# Mutating a nanobody against a Streptomycetaceae phospholipase

The site on this Streptomycetaceae phospholipase posed a mixed chemical problem. Its strands and loops presented valines, leucines and an isoleucine to be buried, but among them lay charged side chains and backbone groups that need polar partners once water is displaced.

Target sequence, possibly a single domain of the enzyme: MPRVTTPDHHTQDPHQHEHLPLPVPSHKGSVVLDIGAGNGALVIHANAVDDGLEIHISPAGRDEQRTHAAVRPRHLPDRTLFAAVITPLPAGSYTVWHQHGARHGTTVINDGQVSDYQWT

Starting nanobody: AVQLQASGGGFVQPGGSLRLSCAASGFTSSSYVVGWFRQAPGKEREFVSAILWISDSTYYADSVKGRFTISRDNSKNTVYLQMNSLRAEDTATYYCAAGNSLYSDARRWSYWGQGTQVTVSS

Predicted complex (target, then binder):
């Protein structure tokens, strides 16, 4: 049975729901990557004007347990998309927040799946 | 539809290196993940590595971590697997796959290319 293992997912170094207020840099190769095992990923689609915008989410019913990612350019051969990407993210329902605490919407994260959410 | 073509296989001695290429058409919101699987005779396809190309997040099976590196070329629809420190147990047909799955189970991946043979022998 093939599986992807990321030994650091269940270590003492949490990779999602970052220690508030401690920001964890989103450096490729410096972050322990997890897939499966109860986690998915969320792609939040935005526009070029949103570049750098931090988008916060929390599990449904736990408004105080925030994690975040910034909208960044994501390069394709024929175009650039602007998106915030949060991975790994435990499966479940999430609230997506506006900058000042208003609810933007909700989304569901499924185990082992990449989900899309439209900021705009 | 996503179309995938794997290439770059060959014969190599233990300790050697090879780079596989996966030319992919249609990197879109329906195929955020591109990855490599391998299959030795009489065995099931096993996960090797994947890249979530919208963030460039990478994933590796424990058996290849530290020896293999997955990457993509922003100017081409191409994903690479650099395989270093090759061992006899790396001998397999290597397949490029795509989908929205973050799980190592091959049955959850939607698109598959034809395989390229890697043979590591002394």
């Amino acid at each position: 049975m093939p599986r992807v293992t990321t030994p650091d997912h269940h270590t003492q170094d949490p990779h999602q729901h970052e220690h508030l207020p401690l920001p964890v840099p989103s450096h490729k190769g410096s972050v322990v990557l997890d897939i499966g095992a109860g986690n998915g990923a969320l792609v939040i689609h935005a526009n070029a004007v949103d570049d750098g915008l931090e988008i916060h989410i929390s599990p449904a019913g736990r408004d105080e347990q925030r994690t975040h990612a910034a909208v960044r350019p994501r390069h394709l051969p024929d175009r650039t998309l602007f998106a915030a990407v949060i991975t790994p993210l435990p499966a479940g329902s999430y609230t997506v927040w506006h900058q000042h605490g208003a609810r933007h919407g909700t989304t569901v994260i499924n185990d082992g799946q990449v989900s899309d959410y439209q900021w705009t | 539809a996503v179309q995938l073509q794997a290439s770059g296989g060959g014969f190599v001695q233990p300790g050697g290196s090879l780079r596989l290429s996966c030319a992919a058409s249609g990197f879109t919101s329906s195929s955020y993940v591109v990855g490599w699987f391998r299959q030795a005779p009489g065995k099931e396809r096993e996960f090797v590595s994947a890249i979530l190309w919208i963030s460039d997040s990478t994933y590796y099976a424990d058996s290849v971590k530290g020896r293999f590196t997955i990457s993509r070329d922003n100017s081409k629809n191409t994903v690479y697997l650099q395989m270093n420190s090759l061992r006899a147990e790396d001998t397999a047909t290597y397949y490029c796959a795509a989908g929205n799955s973050l799980y190592s189970d091959a049955r959850r991946w939607s698109y598959w290319g034809q395989g390229t043979q890697v043979t590591v022998s002394s």

Every structure and binding effect described here was predicted by computation, not measured. Residues are numbered sequentially along each chain, not by an antibody scheme. Each mutant was compared with the parent sequence, meaning the best design up to that point.

## 1. W53R

With W53R in CDR2, predicted affinity fell sharply, and tryptophan was kept. The indole had rested against target L76, whereas the mutant could not be placed reliably. A charged side chain was probably a poor substitute on this nonpolar surface.

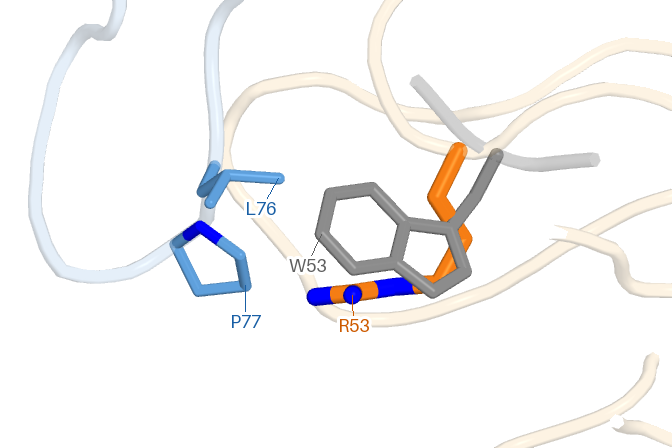
W53R beside target L76 and P77, with the old side chain in gray, the new one in orange and target residues in blue. The close-ups each come from a single predicted structure, whose polar contacts are dashed; the text follows the consensus of the predictions, so the two can differ.

## 2. Y103R

The CDR3 mutation Y103R gave a better predicted binder, which became the parent sequence. Tyrosine had only grazed target I35, G36 and G112, while arginine settled against G112. The pose shifted, bringing binder F47, W53 and Y60 against target I35, P77 and V32, respectively. The gain may have owed more to this new packing than to the arginine's charge.

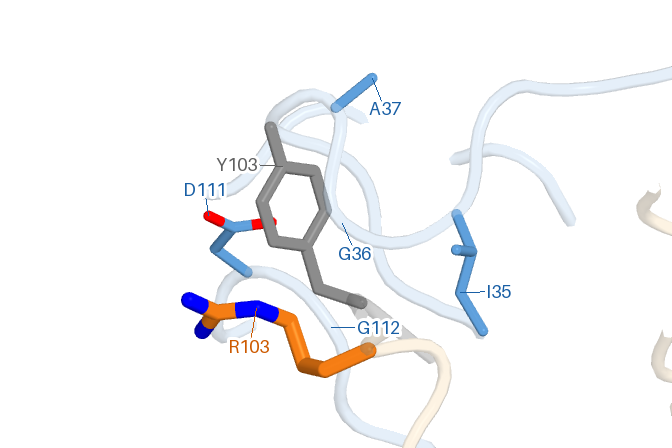
Y103R with target I35, G36, D111 and G112.

## 3. L102S

L102S, in CDR3, was inferior by the score and was dropped. Leucine had covered target I35, G40 and G112, with backbone hydrogen bonds to G36 and G112. Serine kept the G112 bond and added one to the I35 backbone, but gave up the packing. As the pose moved, binder F47 left target I35, and binder K65 lost its salt bridge to target D34. New hydrogen bonding apparently did not repay these losses.

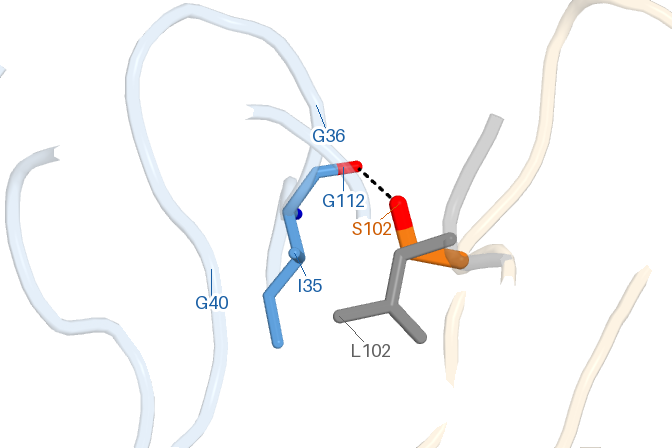
L102S among target I35, G36, G40 and G112.

## 4. R103S

Predicted affinity rose with R103S in CDR3, and serine was carried forward. It only brushed target I35 and G112, giving up the arginine's closer contact with G112. In the shifted pose, however, binder R108 hydrogen-bonded to the backbone of target D111 and G112, and the backbone of binder I54 bonded to target R74. A small residue at 103 seemed to let R108 reach the target loop.

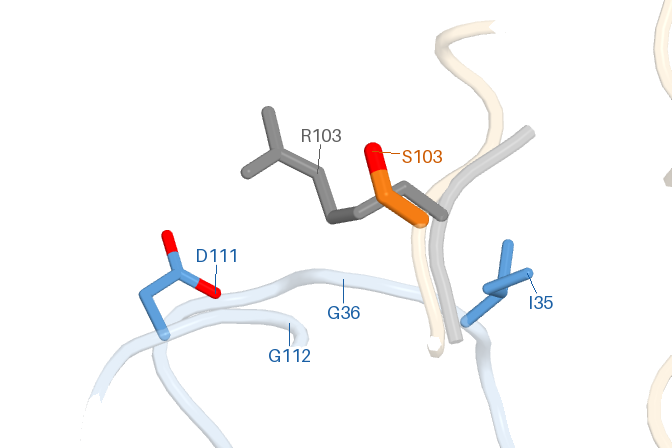
R103S near target I35, G36, D111 and G112.

## 5. S101L

The CDR3 mutant S101L was a poorer predicted binder, so serine stayed. Leucine turned a marginal contact with target G112 into packing against G112 and Q113. Elsewhere, binder Y32 and F47 came away from target V43 and I35, and binder I54 lost its bond to target R74. The added bulk may have disturbed the wider fit.

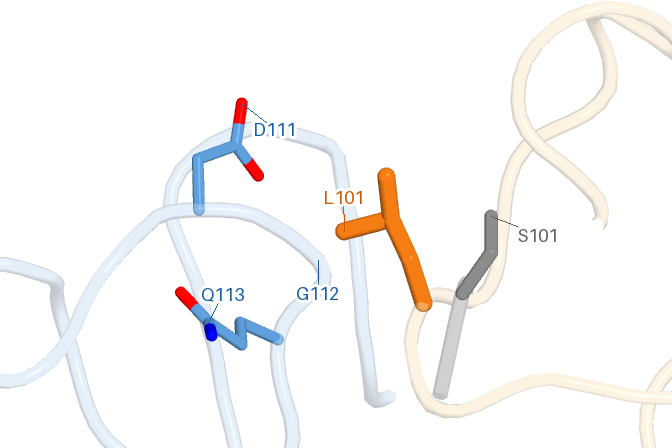
S101L by target D111, G112 and Q113, with the old binder laid onto the new pose.

## 6. R108D

R108D in CDR3 proved far inferior by the score and was discarded. Arginine had hydrogen-bonded to the backbone of target D111 and G112, whereas aspartate found no lasting contact. Backbone pairing between binder T58 and target V31 and L33 also disappeared. A carboxylate cannot donate hydrogen bonds to carbonyls, and target D111 may have repelled it.

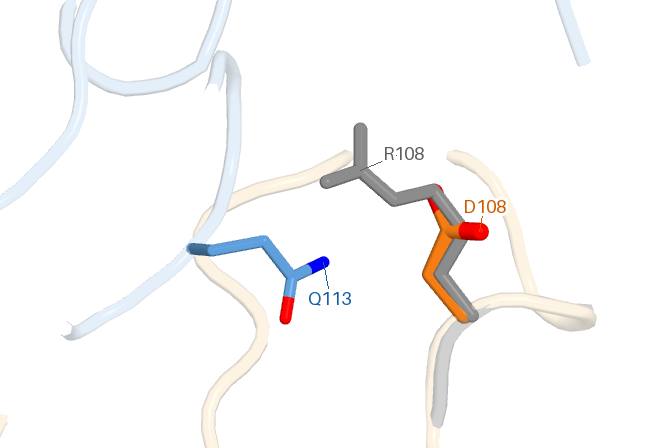
R108D and target Q113, with the old binder superimposed on the new pose.

## 7. R108G

Predicted affinity fell with R108G, and the parent sequence kept its CDR3 arginine. Glycine made no persistent contact, so the bonds to target D111 and G112 were gone. Because this loss came without any added negative charge, the arginine side chain itself appeared to contribute.

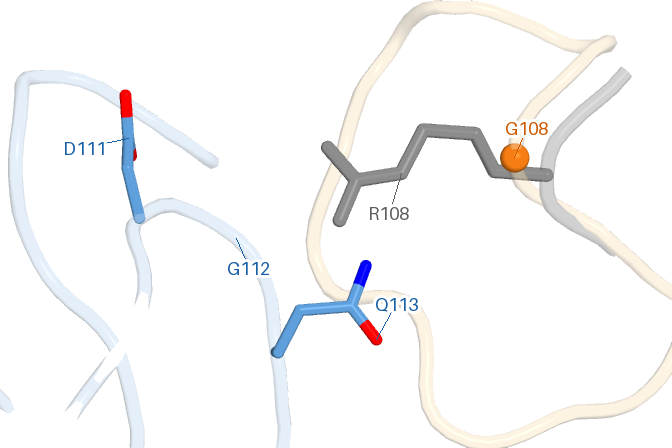
R108G opposite target D111, G112 and Q113.

## 8. S57I

S57I, in CDR2, was superior by the score and entered the parent sequence. Serine had scarcely reached target V31, L33 and T87, while isoleucine nestled against them, probably burying more nonpolar surface. Binder S31 gained a hydrogen bond to target D116 and binder L52 met target V114, although binder Y32 lost its contacts with target V43 and H45.

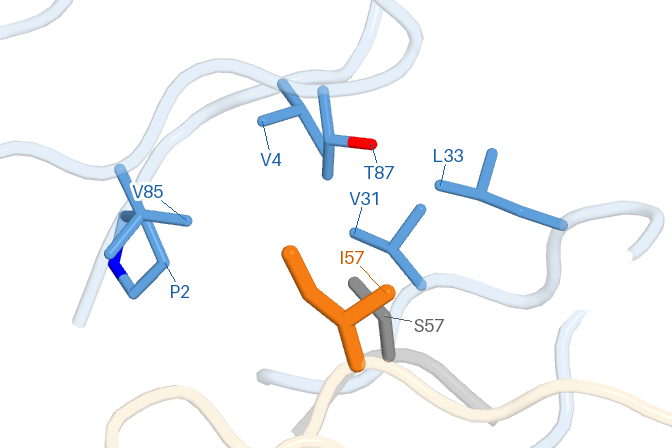
S57I with target V31, L33, V85 and T87.

## 9. Y32D

The CDR1 mutation Y32D made a much poorer predicted binder and was not kept. Tyrosine no longer had a stable target contact in the parent sequence, and aspartate made none either, so the contacts did not explain the drop. The ring may have supported the binder's own loops.

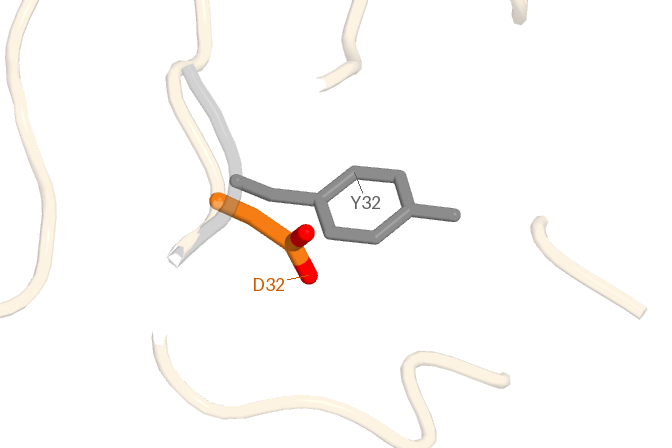
Y32D, with no target residue close enough to be drawn.

## 10. L102W

L102W in CDR3 lowered predicted affinity, and leucine remained. Leucine had lain against target G40, A41, G112 and V114. Tryptophan reached I35 and Q113 as well, but the backbone bond to target G36 was lost, as was the packing of binder L52 and R108 against target V114 and G112. Taken with L102S, this suggested a space suited to a medium-sized hydrophobic side chain.

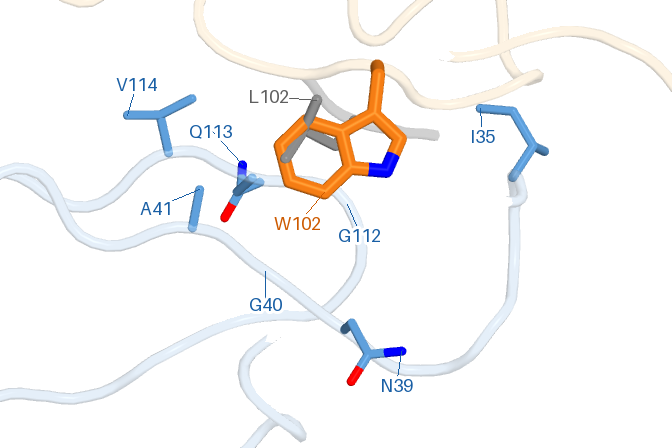
L102W among target I35, G40, A41, G112, Q113 and V114.

## 11. S103M

By the score, the CDR3 mutant S103M was inferior, and it was set aside. Methionine pressed against target G112, which serine had only skimmed, while binder R108 lost its packing there and its bond to the target D111 backbone. The longer side chain seemed to compete with R108.

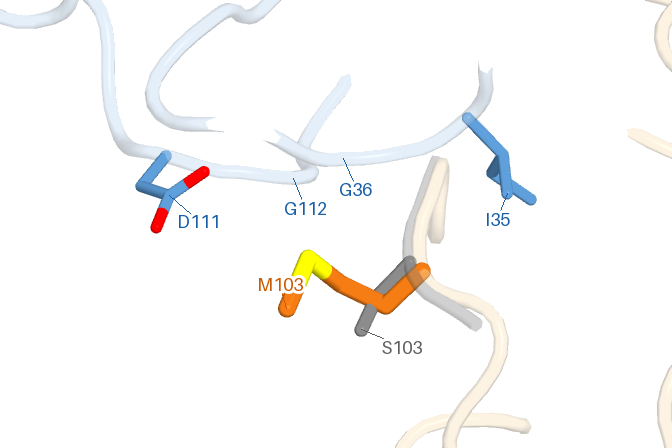
S103M beside target I35, G36, D111 and G112.

## 12. S55Y

Predicted affinity fell steeply with S55Y in CDR2, leaving the parent sequence unchanged. Serine had sat just within reach of target R74 and V85, and the mutant yielded no trustworthy binding geometry. Crowding by the ring was a plausible cause, though there were no contacts to confirm it.

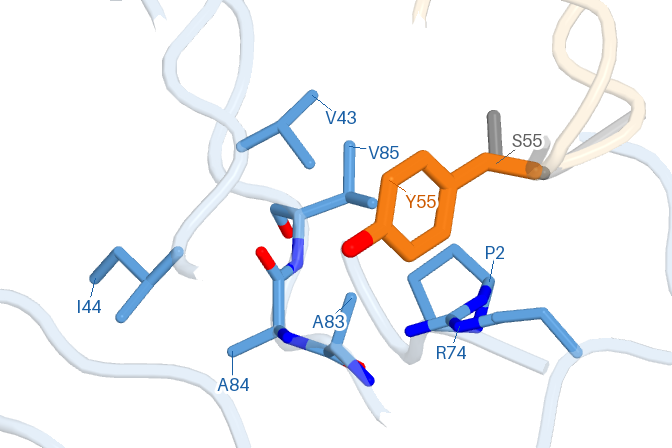
S55Y laid onto the earlier design's pose, near target V43, R74, A83 and V85.

## 13. S55A

S55A, at the same CDR2 position, produced a better predicted binder and was adopted. Alanine sat against target V85, where serine had made only glancing contact. Binder W53 and Y59 gained packing with target P77 and D34, and binder D62 no longer lay near the like charge of target D34. Removing the hydroxyl probably suited the nonpolar valine without demanding more room.

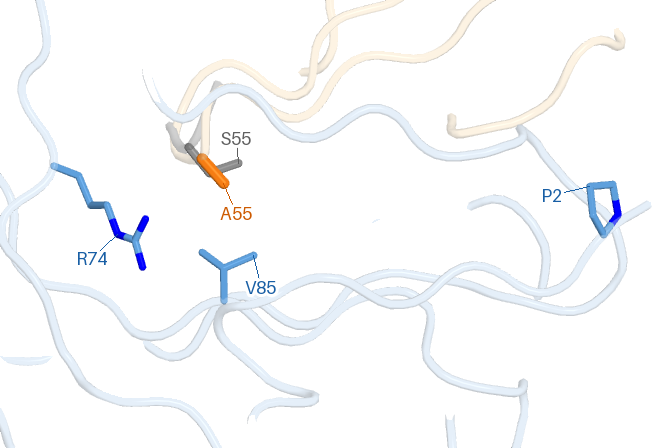
S55A with target R74 and V85.

## 14. L52Y

The CDR2 mutant L52Y was far inferior by the score and went no further. Leucine had leaned on target V114, but with tyrosine no dependable complex emerged. The longer, rigid side chain may not have fitted the same space.

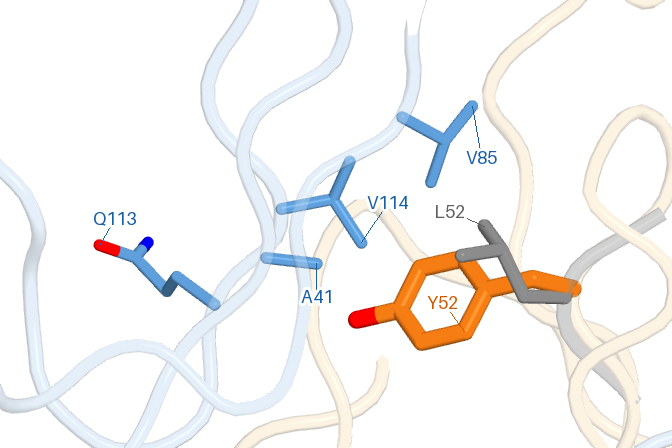
L52Y placed on the earlier design's pose, by target A41, V85, Q113 and V114.

## 15. S103K

With S103K in CDR3, predicted affinity fell, so serine was retained. Unlike the loosely touching serine, lysine lay against target D111 and G112 and formed a salt bridge with D111. Binder R108, however, lost the same contacts as with methionine, and binder D56 lost its backbone bond to target V31. The ion pair was apparently worth less than what it displaced.

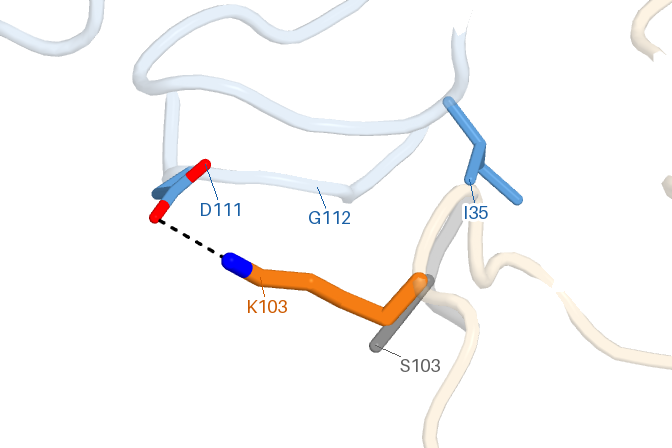
S103K near target I35, D111 and G112.

## 16. A55W

A55W in CDR2 gave a much poorer predicted binder, and alanine stayed. Tryptophan extended the contact from target V85 to R74, L81 and A83, and binder D56 gained a salt bridge to target R74. Yet binder W53 and I54 left target P77 and V43, and binder D56 lost its backbone pairing with target V31. Like tyrosine, tryptophan seemed too large for CDR2 to keep its seat.

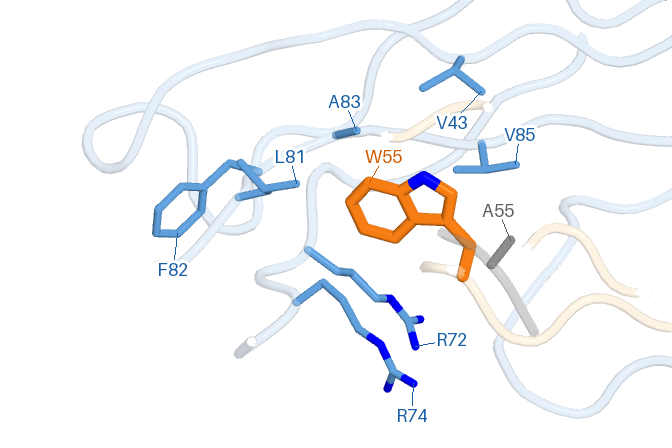
A55W among target V43, R74, L81, A83 and V85.

## 17. S29I

S29I in CDR1 caused a large fall in predicted affinity and was rejected. Serine had made no consistent target contact, and the mutant's placement was uncertain, so the contacts offered no explanation. An altered loop shape was one possibility.

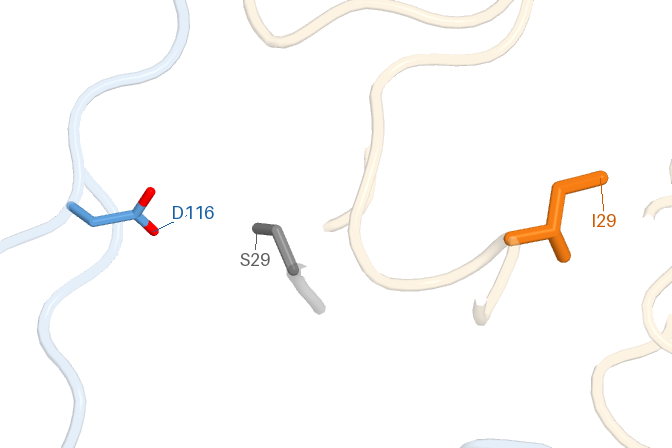
S29I overlaid on the earlier design's pose, with target D116.

## The final design and what this target wants

The best design was mutant 13, which carried S55A+S57I+Y103S relative to the start. It was a far better predicted binder than the starting nanobody, and its interface was modelled with confidence.

Final sequence: AVQLQASGGGFVQPGGSLRLSCAASGFTSSSYVVGWFRQAPGKEREFVSAILWIADITYYADSVKGRFTISRDNSKNTVYLQMNSLRAEDTATYYCAAGNSLSSDARRWSYWGQGTQVTVSS

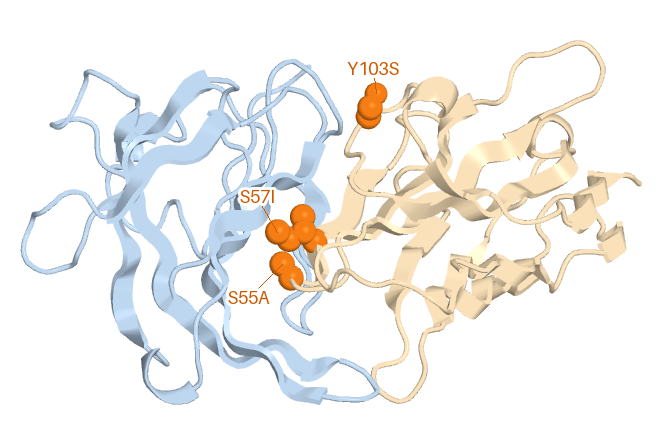
The whole final complex, with the target in pale blue, the binder in pale orange and the side chains that differ from the start as orange spheres.

The predictions favor a binder that pairs with the target's backbone and surrounds those bonds with closely fitted nonpolar side chains. In the final model, binder D56 and T58 paired with the target strand bearing V31 and L33, while binder N100 and L102 paired with target V114 and G112. Binder F47, Y59 and Y60 covered the target stretch from V32 to I35, binder I54 lay against target V43 and R74, and binder K65 formed a salt bridge with target D34.

In CDR2, the favored residues are leucine at 52 against target V114, tryptophan at 53 against target P77, a small alanine at 55 against target V85, and isoleucine at 57 against target L33. In CDR3, they are leucine at 102, arginine at 108 to bond with the backbone of target D111 and G112, and serine at 103, which probably leaves that arginine room.

The predictions disfavor aromatic bulk at binder positions 52, 55 and 102, serine at 102, arginine at 53, leucine at 101, long side chains at 103, and removal of the arginine at 108, especially for an acid. They also argue for care at binder S29 and Y32, where mutations were costly despite the absence of a stable target contact. An added contact is best judged by what happens across the whole interface, since several mutants gained locally and still fell in predicted affinity.